# Designing a helical minibinder against a bacterial phasin domain

Exposed aromatic rings and methionines make an oily surface, but where they alternate with amides and hydroxyls, a binder must cover the hydrocarbon without stranding polar groups away from water. That was the problem posed by the helical face of this target, a bacterial phasin domain-containing protein. All structures and binding effects described here came from computation, with none measured in an experiment.

Target sequence: MIPKEMFSMAKMYYKTAFDNFELFQKNSEQMLRMFLNQHADMNSDFMKQYEEWLVNSQKGYNDYRKLVLDGLDYLADTMERQ

Starting binder, 73 residues in three helices: GELVRVARRLYEVLIEILEEGSPESVEEFAELRGEAARLLAEGPDPEEGREAAEVFREANEVMARILRRLRSS

In silico complex, binder last:
């Protein structure tokens, strides 16, 4: 029987890492917007590529975060039934 | 592991942006940020994830300095 505390600690550990990464993404978005606003005449190819990258990256991260946290909840619930 | 190496590279590029702000550094940062997101989606082991989270915390401090500088200019 695996202690429930192992899954609870794992979930808290991943949640802390996700919180740090979410703050990183928010700060980096602000920074990049301010940079691009100061250089509004910068290469339009870079602007287009960056905007597409932002959308895809956020979606991928959100999907991964949900999968990990839901998976840990499922494992913890399954182990408790034993 | 690879996530920690990418996170450390992101930190280094942020220092370059703070000091110079070149378009090349900003472009490299955007690429590395995407790589970090991909590596997180692959599911690093807990020890590497913890180590990377500390690097991201430090990177956030550098970005706060960059944001402050950009707002004052």
């Amino acid at each position: 029987m695996i202690p429930k505390e192992m899954f609870s600690m794992a979930k808290m550990y991943y949640k802390t890492a996700f919180d740090n990464f979410e703050l990183f993404q928010k700060n980096s978005e602000q920074m990049l917007r301010m940079f691009l606003n100061q250089h509004a005449d910068m290469n339009s190819d870079f602007m287009k590529q960056y905007e597409e990258w932002l959308v895809n990256s956020q979606k991928g991260y959100n999907d991964y975060r949900k999968l990990v946290l839901d998976g840990l909840d499922y494992l913890a619930d399954t182990m408790e039934r034993q | 592991g690879e996530l920690v190496r990418v996170a450390r590279r992101l930190y280094e590029v942020l220092i370059e942006i703070l000091e110079e702000g070149s378009p090349e550094s900003v472009e490299e940062f955007a690429e590395l940020r995407g790589e970090a997101a991909r590596l997180l989606a692959e599911g690093p082991d807990p020890e590497e994830g913890r180590e990377a989270a500390e690097v991201f915390r430090e990177a956030n401090e550098v970005m706060a300095r960059i944001l402050r500088r950009l707002r004052s200019s």

Each trial made substitutions in the binder and was compared with the template, the best design up to that point.

## Helix 2 and the start of helix 3

In trial 1, the variant with arginine 33 to histidine and glycine 49 to leucine looked like a better predicted binder than the starting design. Arg33 had hydrogen-bonded to the target's Ser28; His33 bonded to Tyr50 instead and added packing against it and Phe24. Gly49 had only grazed the target's Ala17, whereas Leu49 covered Tyr14, Ala17 and Phe18. Either gain in aromatic contact could have helped, and both substitutions entered the template.

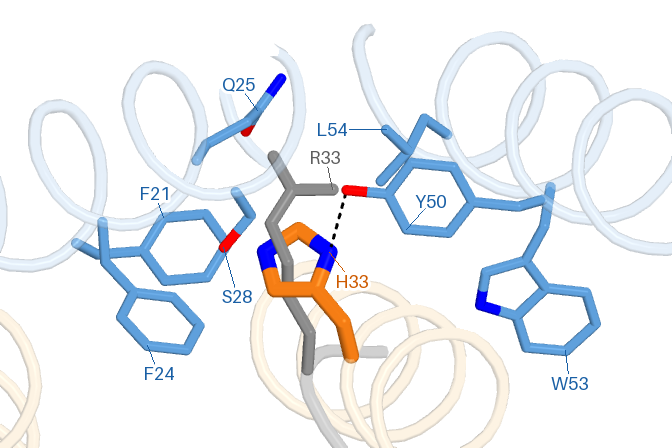
Arginine 33 to histidine near the target's Phe24, Gln25, Ser28 and Tyr50, with the old side chain gray, the new one orange and target residues blue. Throughout, dashed lines are the polar contacts of just the one model drawn; the description keeps to bonds found in a majority of the models.

In trial 2, alanine 37 to glutamine with leucine 49 to phenylalanine strongly favored predicted complex formation. Alanine had scarcely reached the target, but Gln37 packed against its Phe21 and Leu54 and hydrogen-bonded to Gln25 and Ser57. Phe49 kept the target's Ala17 and Phe18 and reached Tyr64 in place of Tyr14. An amide among polar groups and a ring among rings both made chemical sense, though their shares could not be separated. Both were carried forward.

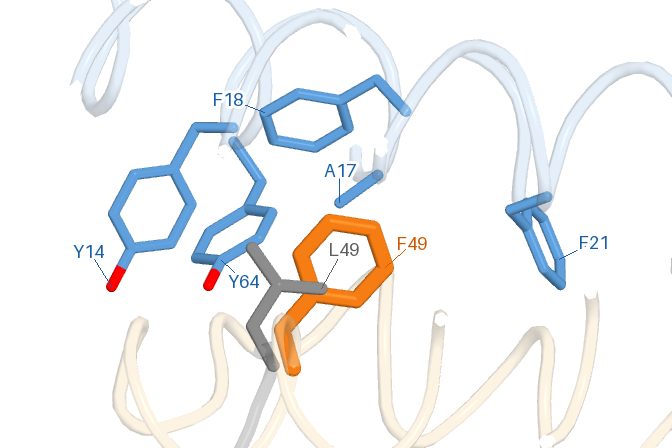
Leucine 49 to phenylalanine among the target's Tyr14, Ala17, Phe18, Phe21 and Tyr64.

## The edges of the interface

With glutamate 27 to arginine and proline 44 to glutamine in place, trial 3 was predicted to underperform the template. Arg27 retained the target's Phe46 but lost Met42. In the binder's loop, Gln44 kept the backbone hydrogen bond to the target's Tyr64 without the packing that proline had supplied. Thinner coverage at either edge may have been responsible, and neither was kept.

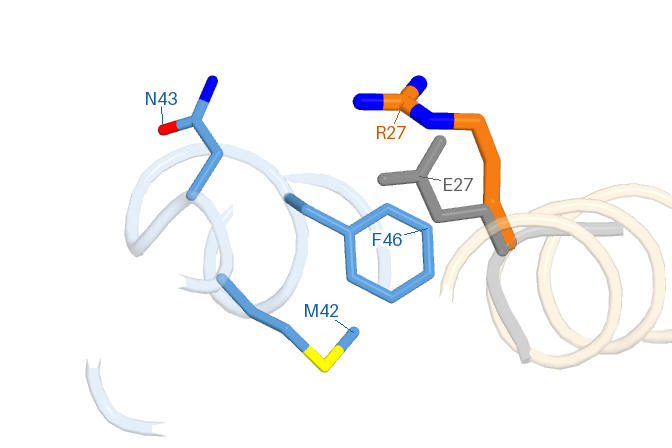
Glutamate 27 to arginine beside the target's Met42, Asn43 and Phe46.

The trial 4 variant, proline 44 to valine with arginine 57 to histidine, looked neither better nor worse than the template in predicted binding. Valine, small and nonpolar like proline, preserved both the packing and the backbone bond to the target's Tyr64. His57 largely withdrew from the target's Asn20, suggesting that this contact mattered little. The template stayed.

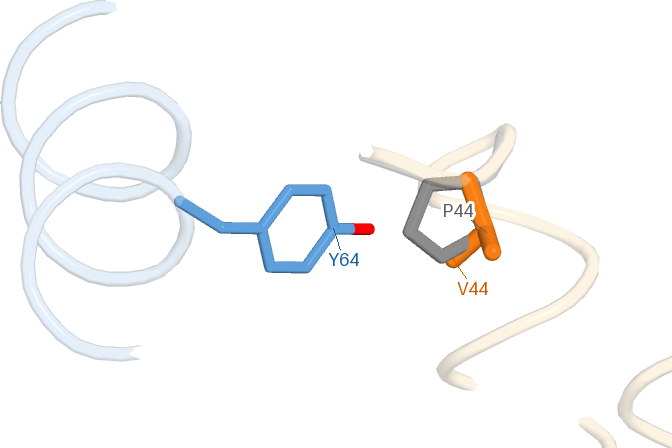
Proline 44 to valine next to the target's Tyr64.

In trial 5, arginine 57 to phenylalanine with leucine 70 to alanine likely disfavored complex formation in the model. Phe57 lay against the target's Asn20 much as arginine had. Ala70 still touched the target's Met34 but lost leucine's packing and backbone hydrogen bond with Gln38. The binder's His33 and Gln37 also lost their bonds to Tyr50 and Ser57, so the cost may have been spread out. The pair was dropped.

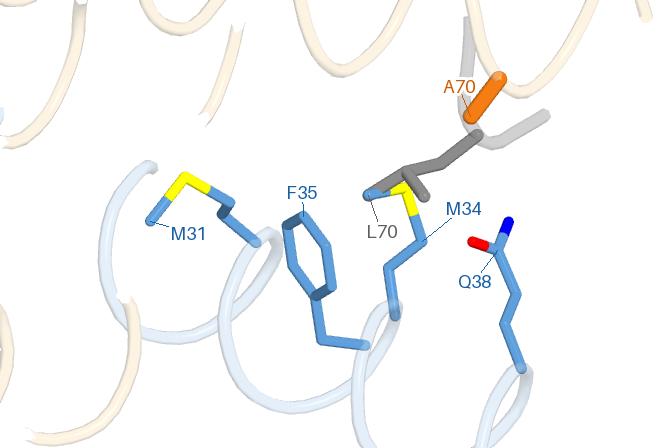
Leucine 70 to alanine near the target's Met31, Met34, Phe35 and Gln38.

With leucine 14 to phenylalanine and leucine 70 to arginine, trial 6 was predicted to fall far below the template. No reliable bound arrangement emerged, so the new contacts were unknown. The leucines had rested against the target's Met31 and Met34, respectively, where a bulkier ring or a charge might fit poorly. Neither was retained.

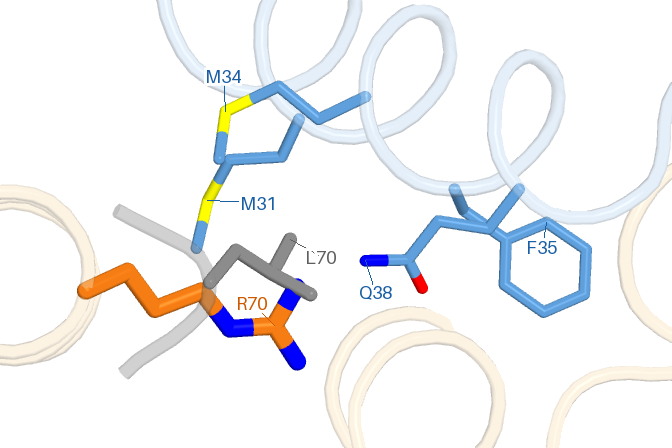
Leucine 70 to arginine with the target's Met31, Met34, Phe35 and Gln38.

## Around the target's Phe24 and Met31

The trial 7 variant, arginine 57 to leucine with methionine 63 to tyrosine, looked like a far worse predicted binder and was discarded. Leu57 still met the target's Asn20. Tyr63 kept methionine's contacts with the target's Phe24, Asn27, Ser28 and Met31 and even hydrogen-bonded to Ser28, so local contacts did not explain the drop. Losses elsewhere, including the backbone bond from the binder's Pro46 to the target's Tyr14, hinted at a shifted fit.

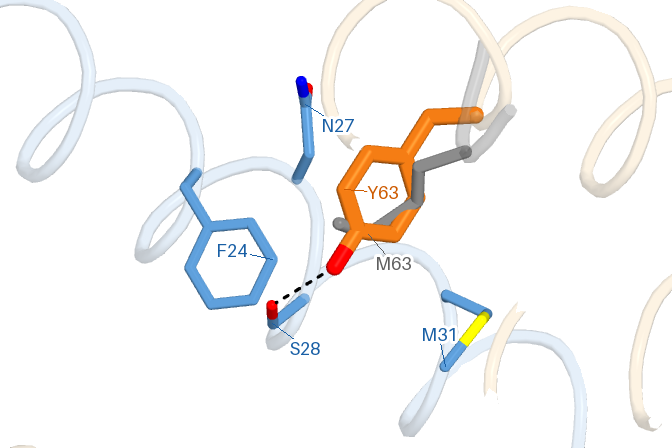
Methionine 63 to tyrosine amid the target's Phe24, Asn27, Ser28 and Met31.

In trial 8, phenylalanine 56 to glutamine, made alone, favored predicted complex formation. Gln56 packed against the same target rings, Phe21 and Phe24, with no new hydrogen bond. Elsewhere, the binder's Leu14 moved from the target's Met31 to Phe24, Ala41 gained Tyr61 and Phe49 gained Tyr14, while Gln37 lost Phe21 and its bond to Ser57. The slimmer side chain perhaps let the helices settle more closely. This variant became the template.

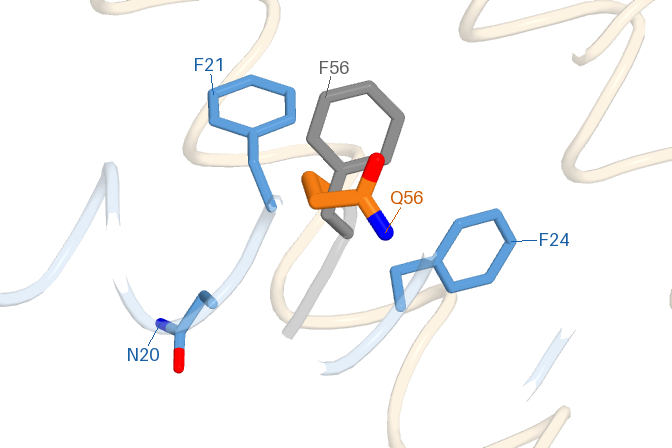
Phenylalanine 56 to glutamine beside the target's Asn20, Phe21 and Phe24.

With glycine 21 to tyrosine and methionine 63 to arginine, trial 9 was predicted to bind far less well than the new template, and was set aside. The complex could not be modelled with confidence. Arginine would have brought charge between the target's Phe24 and Met31, while replacing Gly21, which hardly contacted the target's Phe35, may have strained the binder's loop.

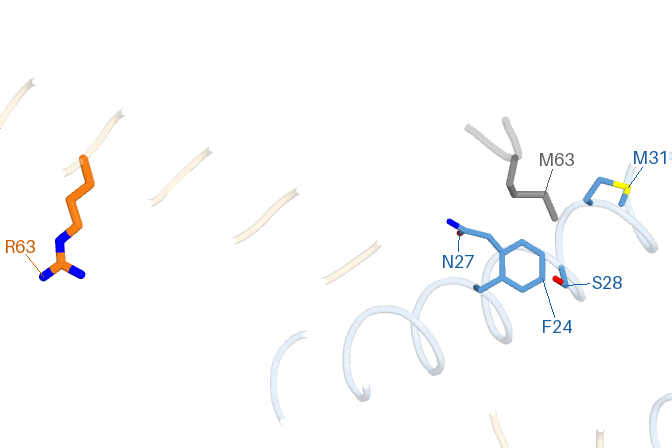
Methionine 63 to arginine, laid onto the earlier design's pose, with the target's Phe24, Asn27, Ser28 and Met31.

The trial 10 variant, glutamate 35 to aspartate with methionine 63 to isoleucine, looked far weaker in prediction and was not kept. It too lacked a dependable pose. Glu35 had only brushed the target's Trp53, but aspartate supports helices poorly. Isoleucine preserved nonpolar character at position 63, so any fault there was probably one of shape.

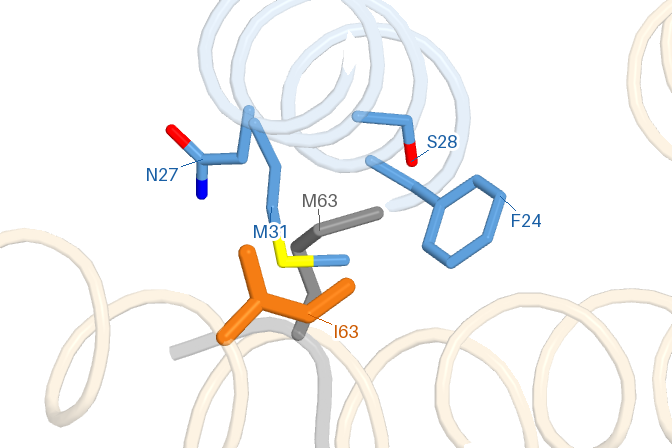
Methionine 63 to isoleucine near the target's Phe24, Asn27, Ser28 and Met31.

In trial 11, proline 44 to glutamine with asparagine 60 to histidine strongly disfavored predicted complex formation, leaving the template unchanged and no trustworthy pose to inspect. Asn60 had packed against the target's Phe24 and hydrogen-bonded to the backbone of Asn20, a geometry that a ring might not reproduce. Gln44 had already forfeited packing on the target's Tyr64 in trial 3 and may have contributed.

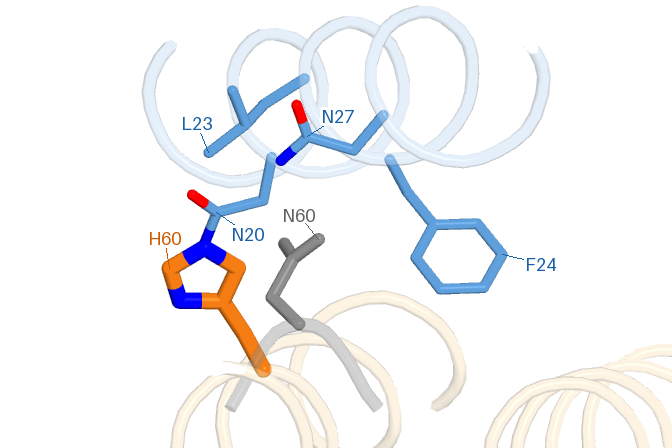
Asparagine 60 to histidine, laid onto the earlier design's pose, with the target's Asn20, Leu23, Phe24 and Asn27.

With serine 22 to methionine and methionine 63 to threonine, trial 12 fell far short of the template's predicted binding and was dropped. Met22, like serine, made only glancing contact with the target's Phe35. The shorter Thr63 held the target's Phe24 and Met31 but lost Asn27 and Ser28. Taken together, the replacements at position 63 suggested a need for methionine's flexible, unbranched, neutral chain, although each came with another substitution.

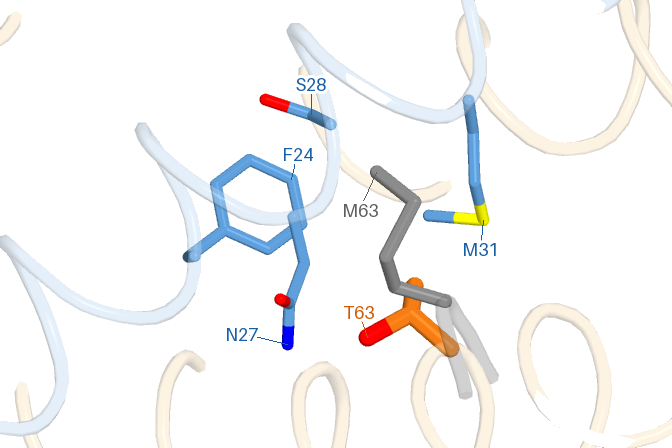
Methionine 63 to threonine with the target's Phe24, Asn27, Ser28 and Met31.

## The loops and the target's tyrosines

The trial 13 variant, glycine 21 to valine with proline 44 to leucine, looked like a far poorer predicted binder and was discarded. Its placement on the target was uncertain. Since valine had been tolerated at position 44, losing proline beside the target's Tyr64 was an insufficient explanation. Leucine's extra bulk or the loss of the flexible loop glycine seemed more plausible.

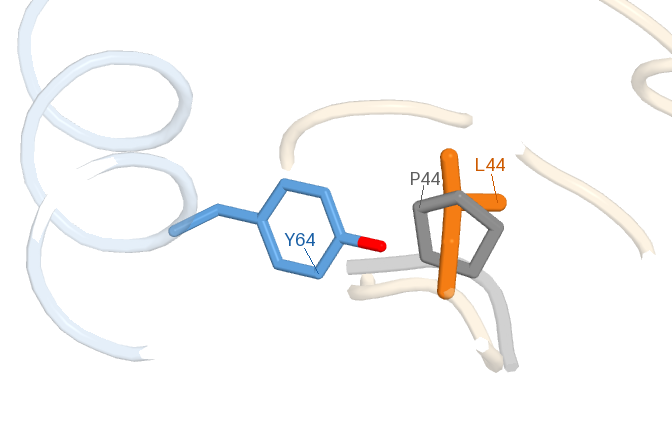
Proline 44 to leucine, laid onto the earlier design's pose, beside the target's Tyr64.

In trial 14, histidine 33 to arginine with leucine 40 to phenylalanine heavily disfavored complex formation in the model. Arg33 formed a salt bridge with the target's Glu29 and a hydrogen bond to the Leu54 backbone, but abandoned Phe24, Gln25 and Tyr50. Phe40 added the target's Tyr64 to leucine's Phe21 and Tyr61, while the binder's Gln37 lost its bond to Gln25. The new contacts apparently did not repay these losses, and the template stayed.

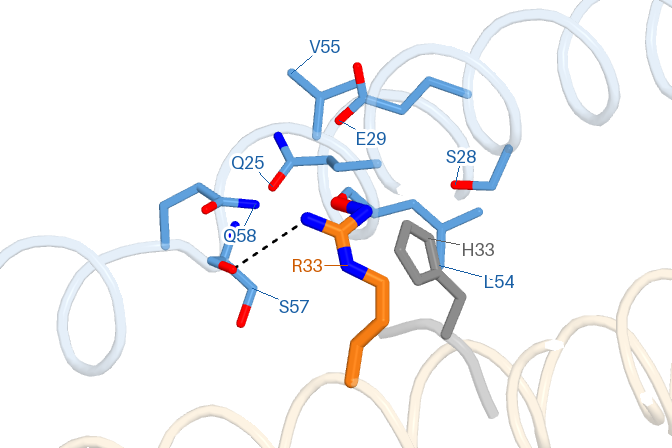
Histidine 33 to arginine near the target's Gln25, Ser28, Glu29 and Leu54.

With leucine 40 to isoleucine and phenylalanine 49 to methionine, trial 15 was predicted to underperform the template by a wide margin and was not adopted. Met49 kept most of phenylalanine's partners but lost the target's Tyr64, which Ile40 picked up. The binder's His33 also lost packing against the target's Tyr50. Touching Tyr64 from position 40 seemed no substitute for the original leucine and aromatic ring.

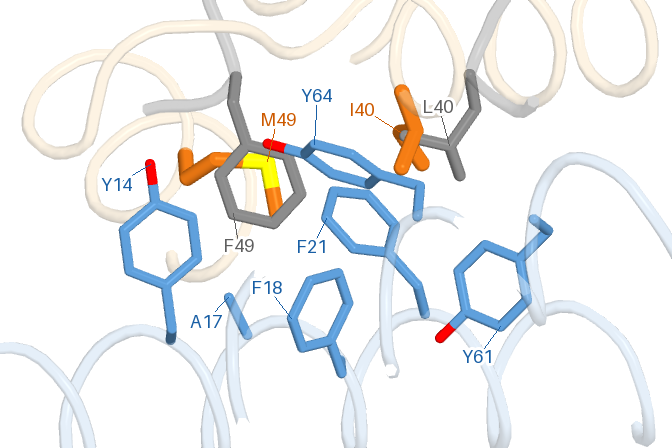
Phenylalanine 49 to methionine and leucine 40 to isoleucine among the target's Tyr14, Phe18, Phe21, Tyr61 and Tyr64.

## The ends of helices 2 and 3

The trial 16 variant, proline 23 to glycine with leucine 67 to isoleucine, looked far worse in predicted binding and was set aside without a credible pose. Pro23 had packed against the target's Met42, and Leu67 against Asn27, Gln30 and Met31. Glycine removed packing surface and rigidity, while isoleucine moved the branch toward the backbone; either could have unsettled the fit.

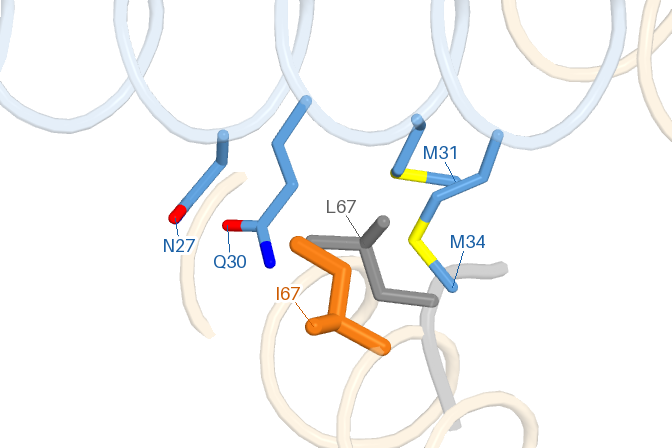
Leucine 67 to isoleucine near the target's Asn27, Gln30, Met31 and Met34.

In trial 17, glycine 43 to leucine with leucine 67 to glutamate strongly disfavored predicted complex formation. Again the docking was unresolved, and neither was kept. Glutamate would have set a charge against the target's Met31. Gly43 had barely reached the target's Tyr64, but its backbone freedom may have served the binder's turn.

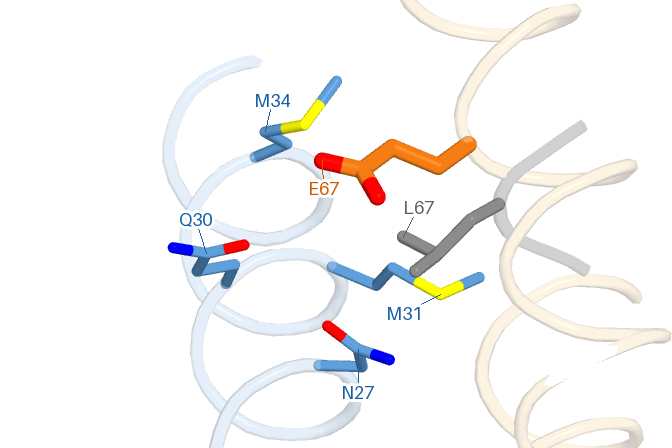
Leucine 67 to glutamate with the target's Asn27, Gln30, Met31 and Met34.

With alanine 41 to arginine and arginine 57 to lysine, trial 18 was predicted to trail far behind the template. Ala41 had nestled against the target's Ser57, Gly60 and Tyr61, whereas Arg41 touched only Gly60, and the binder's Gln37 and Leu40 lost their hold on Gln25 and Tyr61, respectively. Lys57 remained marginal beside the target's Asn20, so crowding at position 41 was the likelier cause. The pair was dropped.

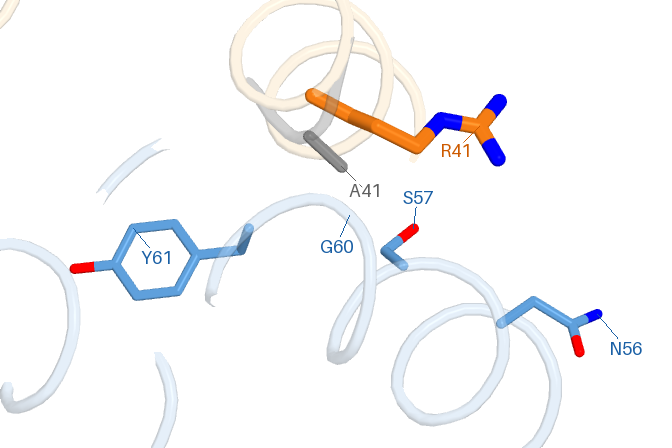
Alanine 41 to arginine beside the target's Asn56, Ser57, Gly60 and Tyr61.

## What the target wanted

The best design came from trial 8 and carried His33, Gln37, Phe49 and Gln56. Its interface was modelled with confidence, and it was predicted to bind far better than the starting design.

Final binder: GELVRVARRLYEVLIEILEEGSPESVEEFAELHGEAQRLLAEGPDPEEFREAAEVQREANEVMARILRRLRSS

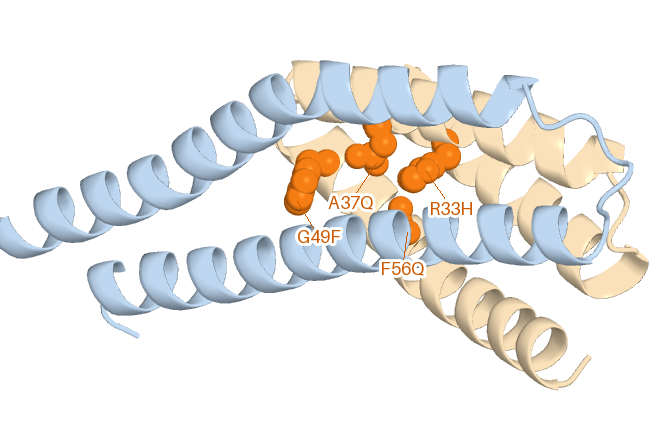
The final complex, with the target pale blue, the binder pale orange and side chains that differ from the start as orange spheres.

The predictions favored nonpolar coverage of the target's rings and methionines: an aromatic residue at binder position 49 for the patch between Tyr14 and Tyr64, leucine at 40 against Phe21 and Tyr61, flexible methionine at 63 between Phe24 and Met31, and leucines at 67 and 70. Small side chains suited the close approaches, with alanine at 41 and proline or valine at 44.

They also favored neutral polar residues, with His33 bonding to the target's Tyr50, Gln37 to Gln25 and Asn60 to the Asn20 backbone. Glutamine over phenylalanine at binder position 56 was the only isolated preference; the others were inferred from paired substitutions and contacts.

The predictions argued against charge at binder positions 33, 41, 63, 67 and 70, against reshaping Met63, and against replacing the loop glycines. Extra bulk or an added hydrogen bond did not by itself signal better predicted binding when the surrounding fit was disturbed.